# Side-chain swaps in a minibinder against a Bacteroidota histidine kinase

The starting design is a helical minibinder of 71 residues that lays its first two helices against a histidine kinase from Bacteroidota. The target sequence may represent a single domain of that protein.

Target: MKMHRDILVIEDDEDDRDILQEIFKDLGYKNKLVFFSDSTQALDYIRRPEIEPFIIISDINMPKLGGFELRNIILEEELLSDKDIPYIFISNAQDEYSLKQANQLSIQGYIHKGTDYNKYKEKIRNLVDYWKENINTFSSKRT

Starting design: SLLKKFWFNKVVFNVHLFKKYKAAGDKNKEEIKIALFRIKAFIKLLKKNFPDDEEVKALIKKQEKEVAENQ

Predicted structure:
Amino acid sequence: MKMHRDILVIEDDEDDRDILQEIFKDLGYKNKLVFFSDSTQALDYIRRPEIEPFIIISDINMPKLGGFELRNIILEEELLSDKDIPYIFISNAQDEYSLKQANQLSIQGYIHKGTDYNKYKEKIRNLVDYWKENINTFSSKRT
Amino acid sequence: SLLKKFWFNKVVFNVHLFKKYKAAGDKNKEEIKIALFRIKAFIKLLKKNFPDDEEVKALIKKQEKEVAENQ
């Protein structure tokens, strides 16, 4: 039940969103995929009391509110932090320095964009499958 | 169809960006990597969705040649 909650994807680049849409289509998860091109809209969405997403997958470099800043807001707001939503970063090679900084922020994972569609898809699969196993245990704690 | 033209345009646009960044020199290495990733991804999606379409095959062959000639 809980493992079928929304997968939130925050990505401001249309091409990268389209690629992620097709990857998730290939993977065949039953979860509703909800895309945001603007992280402030994603934040407003998760602030709704009835919204408990399965997982957040977010780019790092975004206009207005970056991925690290959004993660920090979620950690600092008690009502959001109580939802215990896994937060995963997607990065390119330019973000490597930023990922080293993020390791000190207790992130739940990151996915490097590669030059190979299949490798990128498999990294996403492995991470989502990991959290589906854990969210079932997590779901029994939250009902 | 509209979906075929949509994916065509994604490939053509990113090949244009790849060639533009290559011509501008070494400082665009990450932009080149990103463009190549997108080109390969959209070509794979075209092959998946239109596996027997001759227009798609011709576009892919042309675009792959342009990429190879500019590497």
């Amino acid at each position: 039940m809980k493992m079928h909650r929304d997968i939130l994807v925050i990505e401001d680049d249309e091409d990268d969103r389209d690629i992620l849409q097709e990857i998730f289509k290939d993977l065949g998860y039953k979860n509703k995929l909800v895309f945001f091109s603007d992280s402030t809209q994603a934040l407003d969405y998760i602030r709704r009391p009835e919204i408990e997403p399965f997982i957040i997958i977010s780019d790092i470099n975004m206009p207005k509110l970056g991925g690290f800043e959004l993660r920090n807001i979620i950690l600092e707001e008690e009502l959001l932090s109580d939802k215990d939503i896994p937060y995963i970063f997607i990065s390119n090679a330019q973000d490597e320095y930023s990922l080293k900084q993020a390791n000190q922020l207790s992130i739940q994972g990151y996915i490097h964009k590669g030059t190979d569609y299949n490798k990128y898809k498999e990294k996403i699969r492995n991470l989502v499958d990991y959290w589906k196993e854990n969210i079932n245990t997590f779901s029994s704690k939250r009902t | 169809s509209l979906l075929k033209k949509f994916w065509f345009n994604k490939v053509v646009f990113n090949v244009h960006l790849f060639k533009k960044y290559k011509a501008a020199g070494d400082k665009n290495k990450e932009e080149i990597k990103i463009a190549l990733f997108r080109i390969k991804a959209f070509i794979k999606l075209l092959k998946k969705n239109f596996p027997d379409d001759e227009e798609v095959k011709a576009l892919i062959k042309k675009q792959e040649k342009e990429v190879a000639e500019n590497q």

Binder helix 1 faces an acidic stretch of the target formed by Glu14, Asp15, Asp18 and Glu22. Helix 2 covers the target's Ile19 and Tyr117 and the loop around Gly114, with salt bridges to Asp13, Asp16 and Asp26. All structures and outcomes described here are computed predictions that no measurement has verified.

## Asn14→Arg

Asn14→Arg probably leaves the binder holding the target less tightly than the starting design does. The helix 1 asparagine hydrogen-bonds to target Asp15, whereas the arginine has no well-defined position. Its charge should suit this acidic surface, but the long side chain apparently finds no stable partner. Asn14 stays.

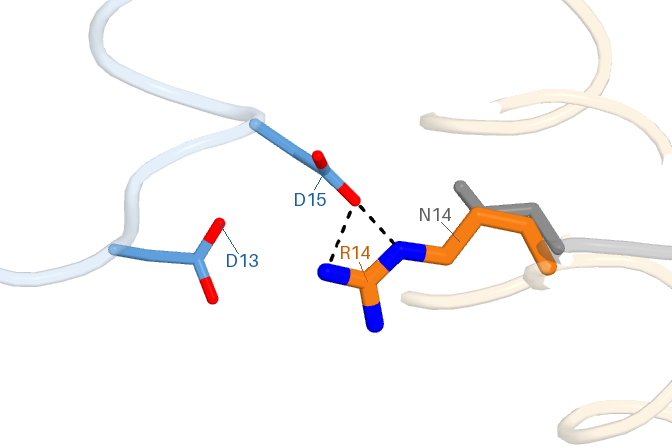
Asn14→Arg near target Asp13 and Asp15, with the old side chain in gray, the new one in orange and target residues in blue. These views use one predicted model apiece and draw its polar contacts as dashes; a bond that most other predictions lack is treated as absent in the text.

## Lys40→Asp

Computationally, the mutant carrying Lys40→Asp binds more favorably than the starting design. The helix 2 lysine only grazes target Thr115, while aspartate hydrogen-bonds to the backbone of target Tyr117. Binder Ala41 also gains contact with Tyr117, and binder Lys44 pairs with target Asp116. These gains seem to outweigh the aspartate's closeness to the like-charged Asp116 and some lost contacts with target Asp18 and Ile19. The swap is carried forward.

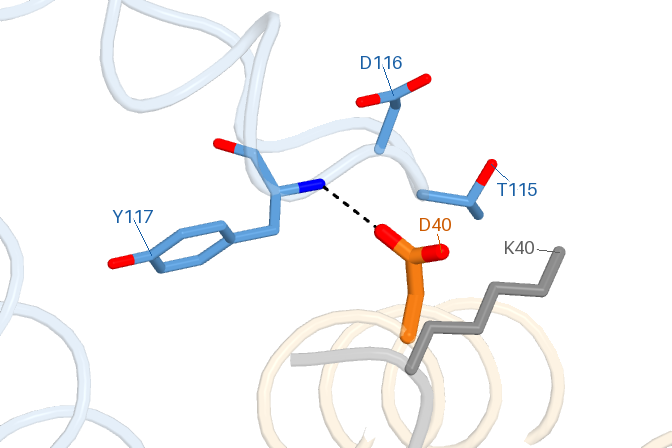
Lys40→Asp with target Thr115, Asp116 and Tyr117.

## Phe42→Met

The binder bearing Phe42→Met is predicted to stick less well than the best design so far. From helix 2, the phenylalanine rests against target Asp15 and Ile19, but methionine keeps only the Asp15 contact. Although helix 1 regains contacts with target Asp18, losing nonpolar packing against Ile19 likely costs more. Phe42 is retained.

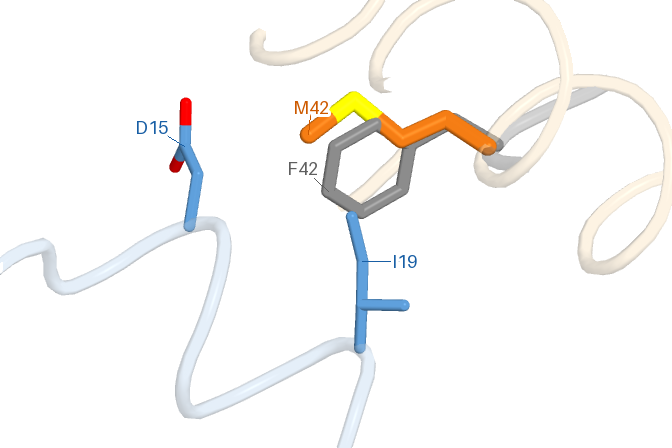
Phe42→Met with target Asp15 and Ile19.

## Phe6→Lys

Phe6→Lys probably tightens binding relative to the best design so far. The helix 1 phenylalanine merely brushes target Asp18, and lysine forms a salt bridge with it. A flexible, positively charged side chain plausibly suits this carboxylate better than an aromatic ring. The swap is kept.

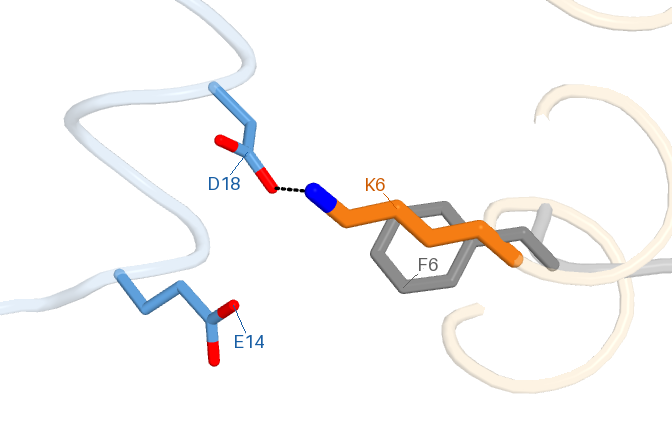
Phe6→Lys with target Glu14 and Asp18.

## Asn14→Val

In the model, the Asn14→Val mutant binds comparably to the best design so far. Valine gives up the hydrogen bond to target Asp15 and makes no lasting contact in its place. That bond thus appears dispensable, and the earlier arginine may have suffered from its bulk or charge instead. Asn14 remains.

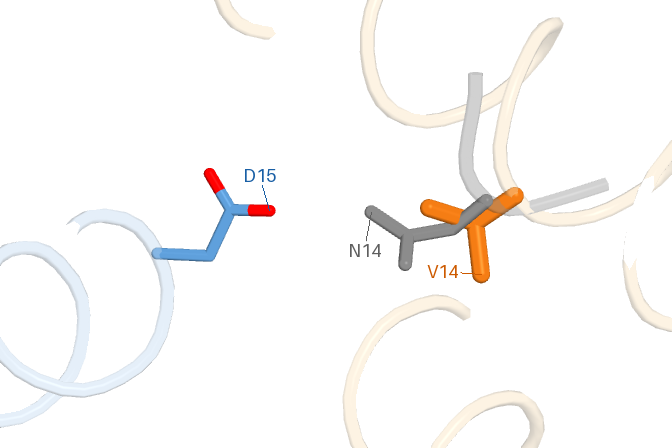
Asn14→Val beside target Asp15.

## Lys33→Glu

The binder bearing Lys33→Glu is expected to stick better than the best design so far. On helix 2, lysine skims target Gly114 and Thr115. Glutamate hydrogen-bonds to target His112 and settles against Thr115, which loses its contact with binder Phe37. A closer fit to this strand and loop may explain the gain, and the swap is carried forward.

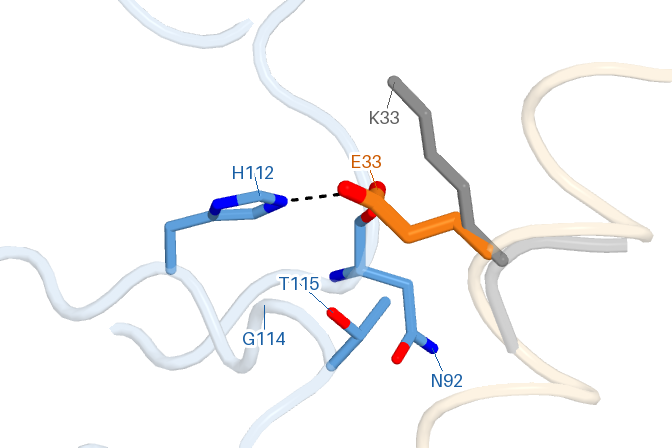
Lys33→Glu with target Asn92, His112, Gly114 and Thr115.

## Phe13→Lys

Phe13→Lys probably makes the binder grip more tightly than the best design so far. The helix 1 phenylalanine has no persistent target contact, whereas lysine forms a salt bridge with target Asp15. Nearby, binder Lys10 gains bridges to target Glu14 and Asp18, although the links from binder Lys6 to Glu14 and from binder Glu33 to His112 drop out. Better charge matching along the acidic helix is the likely benefit. The swap is kept.

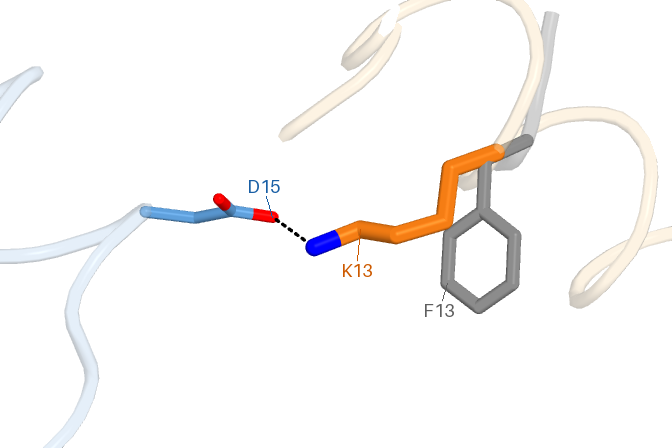
Phe13→Lys beside target Asp15.

## Phe37→Lys

Computationally, the Phe37→Lys mutant binds far less favorably than the best design so far. The helix 2 ring lies among target Ile19, Lys113, Gly114 and Tyr120. Lysine gains a salt bridge to target Asp16 and a hydrogen bond to Asn92, but loses Ile19 and Tyr120 and brings its charge close to Lys113. Confining a charge in a partly nonpolar site, next to a like charge, plausibly costs more than the new bonds return. Phe37 stays.

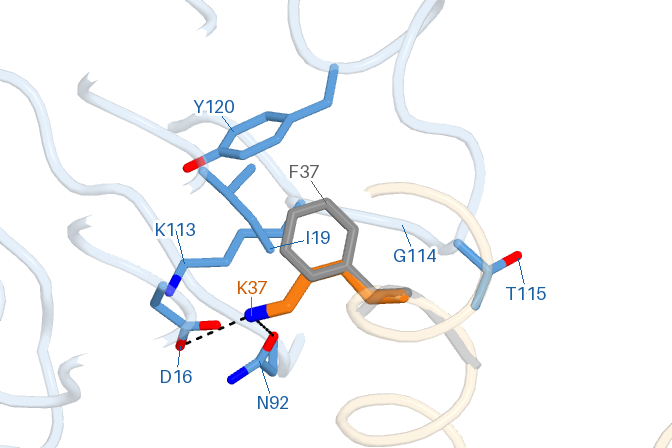
Phe37→Lys among target residues including Asp16, Ile19, Asn92, Lys113 and Tyr120.

## Glu30→Leu

The binder bearing Glu30→Leu is predicted to stick about as well as the best design so far. At this helix 2 position, both side chains lean on target Asn92, suggesting that the contact does not depend on charge. The swap is not adopted.

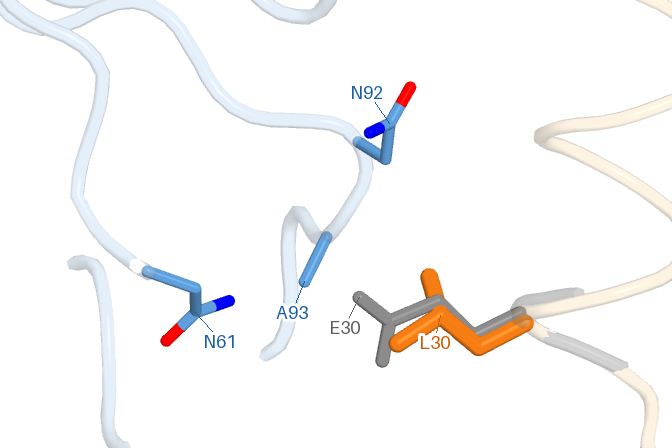
Glu30→Leu with target Asn61, Asn92 and Ala93.

## Arg38→Lys

Arg38→Lys probably leaves binding about as tight as in the best design so far. The helix 2 arginine forms salt bridges with target Asp13 and Asp16 and lies against Asp15 and Ile19. Lysine bridges Asp13 and Asp15 instead, while binder Lys13 and Asn14 lose their bonds to Asp15. The acidic cluster seems to accommodate either cation by exchanging partners. Arg38 is retained.

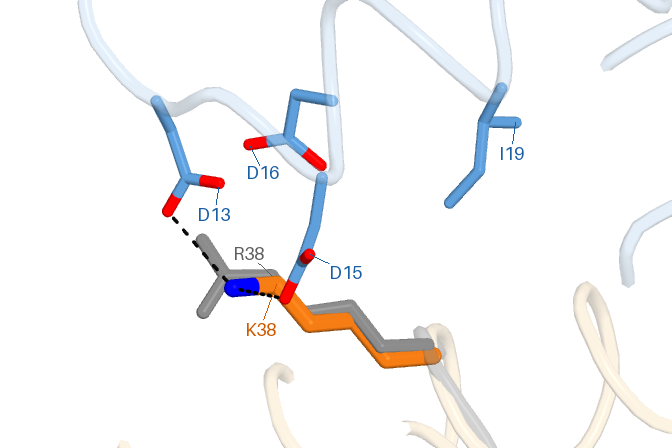
Arg38→Lys with target Asp13, Asp15, Asp16 and Ile19.

## Phe37→Ser

As modelled, the Phe37→Ser mutant binds comparably to the best design so far. Serine gives up the ring's packing, including that against target Ile19 and Tyr120, and only grazes Asn92, Gly114 and Thr115. Binder Glu33 regains its bond to target His112, but the contacts do not fully explain the tolerance. The result suggests that lysine's penalty here comes more from what it introduces than from the missing ring. Phe37 remains.

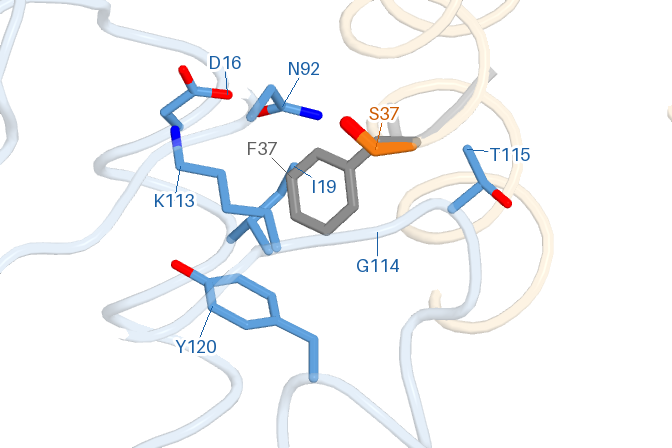
Phe37→Ser among target residues including Ile19, Asn92, Gly114, Thr115 and Tyr120.

## Lys13→Arg

The binder bearing Lys13→Arg is expected to hold on about as well as the best design so far. Arginine preserves the salt bridge to target Asp15, so positive charge appears to matter more than the shape of the group carrying it. Lys13 stays.

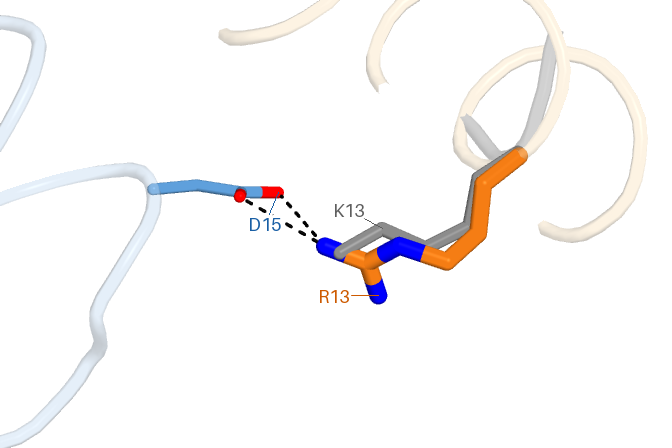
Lys13→Arg beside target Asp15.

## Arg38→His

Arg38→His probably leaves the binder about as tightly bound as the best design so far. Histidine replaces the salt bridges to target Asp13 and Asp16 with a hydrogen bond to Asp16, and still lies against Asp15 and Ile19. A polar side chain that keeps this packing seems sufficient. The swap is not carried forward.

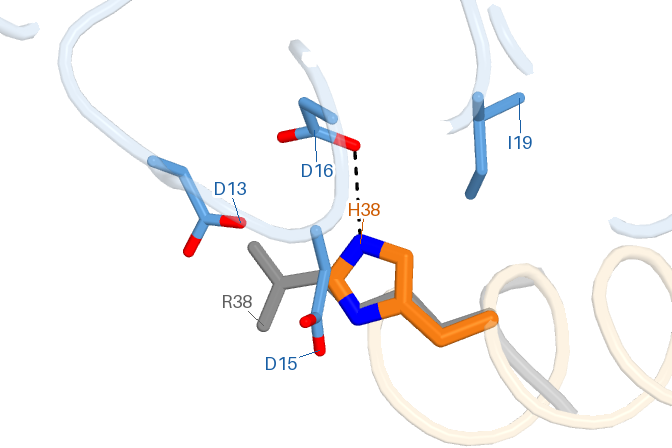
Arg38→His with target Asp13, Asp15, Asp16 and Ile19.

## Lys48→Arg

Computationally, the Lys48→Arg mutant binds on a par with the best design so far. Arginine keeps this helix 2 position's salt bridge to target Asp26 and adds one to Glu22, but also approaches the target's positive Lys121. The added attraction and repulsion may cancel. Lys48 is retained.

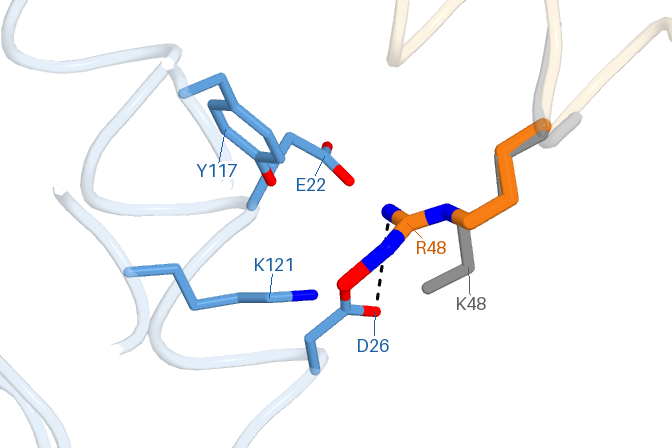
Lys48→Arg with target Glu22, Asp26, Tyr117 and Lys121.

## Phe42→Asn

The binder bearing Phe42→Asn is predicted to stick worse than the best design so far. Where the ring covers target Asp15 and Ile19, the small, polar asparagine scarcely reaches Ile19. Binder Asn14 and Arg38 also lose contacts with Asp15. As with methionine, poorer coverage of Ile19 is the likely cause, and Phe42 stays.

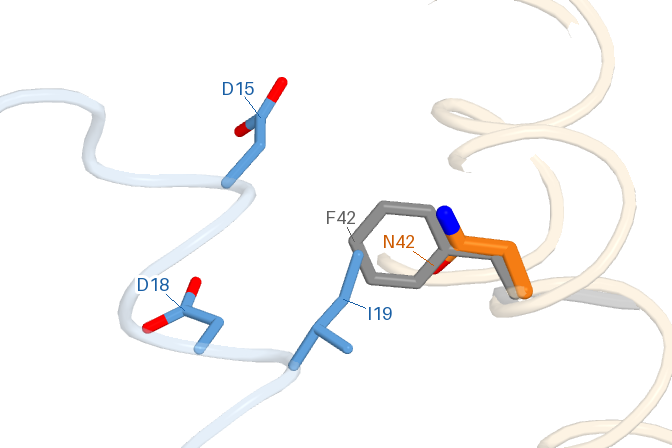
Phe42→Asn with target Asp15, Asp18 and Ile19.

## Glu30→Lys

Glu30→Lys probably changes binding little from the best design so far. Glutamate rests on target Asn92, whereas lysine makes only a glancing contact with target Asn61. With both leucine and a reversed charge tolerated, this position appears to contribute little. Glu30 remains.

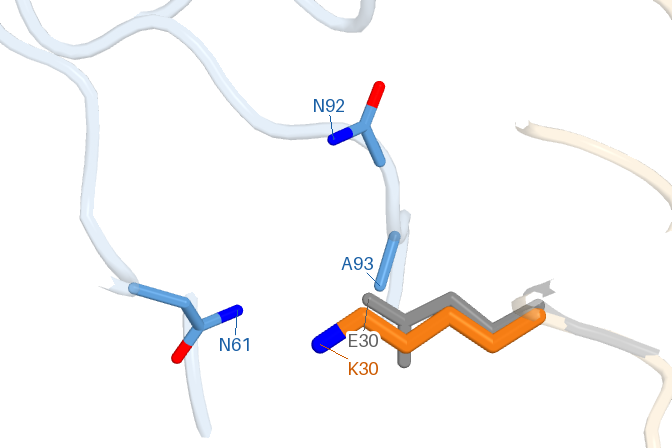
Glu30→Lys with target Asn61, Asn92 and Ala93.

## Lys44→Gln

In the model, the Lys44→Gln mutant binds comparably to the best design so far. On helix 2, glutamine loses the salt bridge to target Asp116 but still lies against Tyr117, and binder Glu33 recovers its bond to target His112. The bridge may be worth little, or the recovered bond may offset its loss. Lys44 is retained.

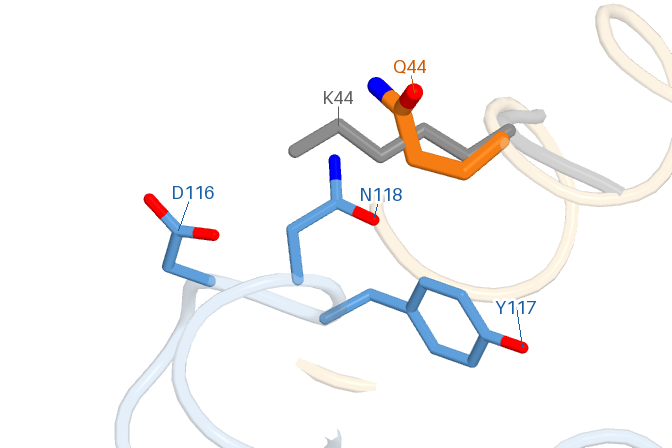
Lys44→Gln with target Asp116, Tyr117 and Asn118.

## Lys13→Pro

The binder bearing Lys13→Pro is expected to stick less well than the best design so far. Proline loses the salt bridge to target Asp15 without forming another stable contact, and binder Lys10 loses its bridge to target Asp18. Lacking a backbone amide hydrogen, proline may also distort helix 1. Lys13 stays.

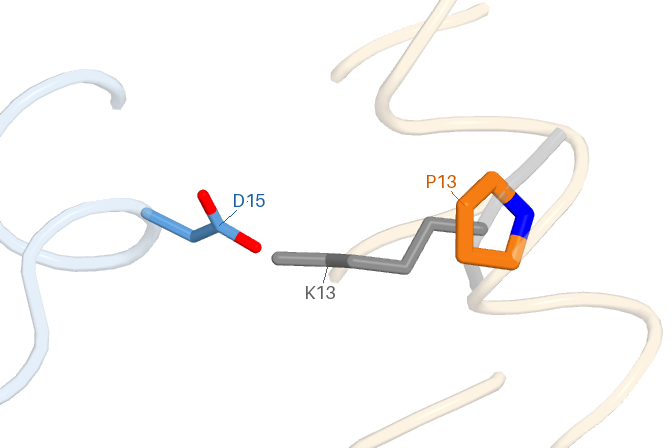
Lys13→Pro beside target Asp15.

## Leu59→Phe

Leu59→Phe probably leaves binding about as tight as in the best design so far. The position lies on helix 3, where neither side chain engages the target, which likely explains the tolerance. Binder Phe37 gains a contact with target Thr115 to no evident effect. The swap is not adopted.

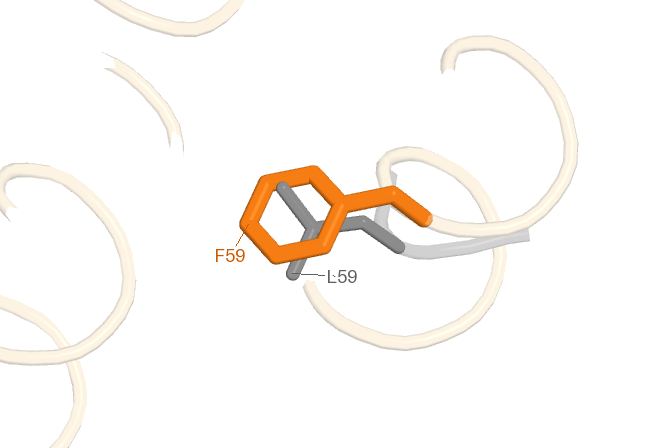
Leu59→Phe, with no target residue close enough to be drawn.

## Lys40→Asp, Phe6→Lys, Lys33→Glu and Phe13→Lys together

The best design overall combines these four swaps. It is predicted to bind far better than the starting design, and its interface is modelled with confidence.

Final design: SLLKKKWFNKVVKNVHLFKKYKAAGDKNKEEIEIALFRIDAFIKLLKKNFPDDEEVKALIKKQEKEVAENQ

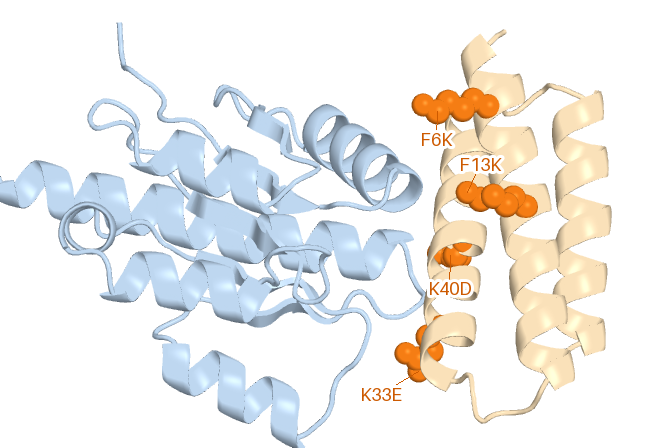
The final complex, with the target in pale blue, the binder in pale orange and the side chains that differ from the start as orange spheres.

## What this target wants from a binder

Along binder helix 1, the predictions favor positive charge facing the target's Glu14, Asp15 and Asp18. Lysine is preferred to phenylalanine at positions 6 and 13, on either side of the salt bridges made by Lys10, and arginine serves equally at 13.

On helix 2, they favor phenylalanine at 42 to cover target Ile19. They also prefer acidic side chains to lysine at 33 and 40, where glutamate lies against target Thr115 and aspartate accepts a hydrogen bond from the backbone of target Tyr117. Other contact positions allow more choice: phenylalanine or serine at 37, arginine, lysine or histidine at 38, lysine or glutamine at 44, and lysine or arginine at 48. Binder positions 30 and 59 are indifferent to the swaps tried.

The predictions disfavor lysine at binder position 37 most strongly, despite the salt bridge it forms. They also argue against methionine or asparagine at 42, proline at 13 and arginine at 14. Even on this acidic surface, added positive charge appears to help only where it can pair with a carboxylate while staying clear of nonpolar sites and like charges.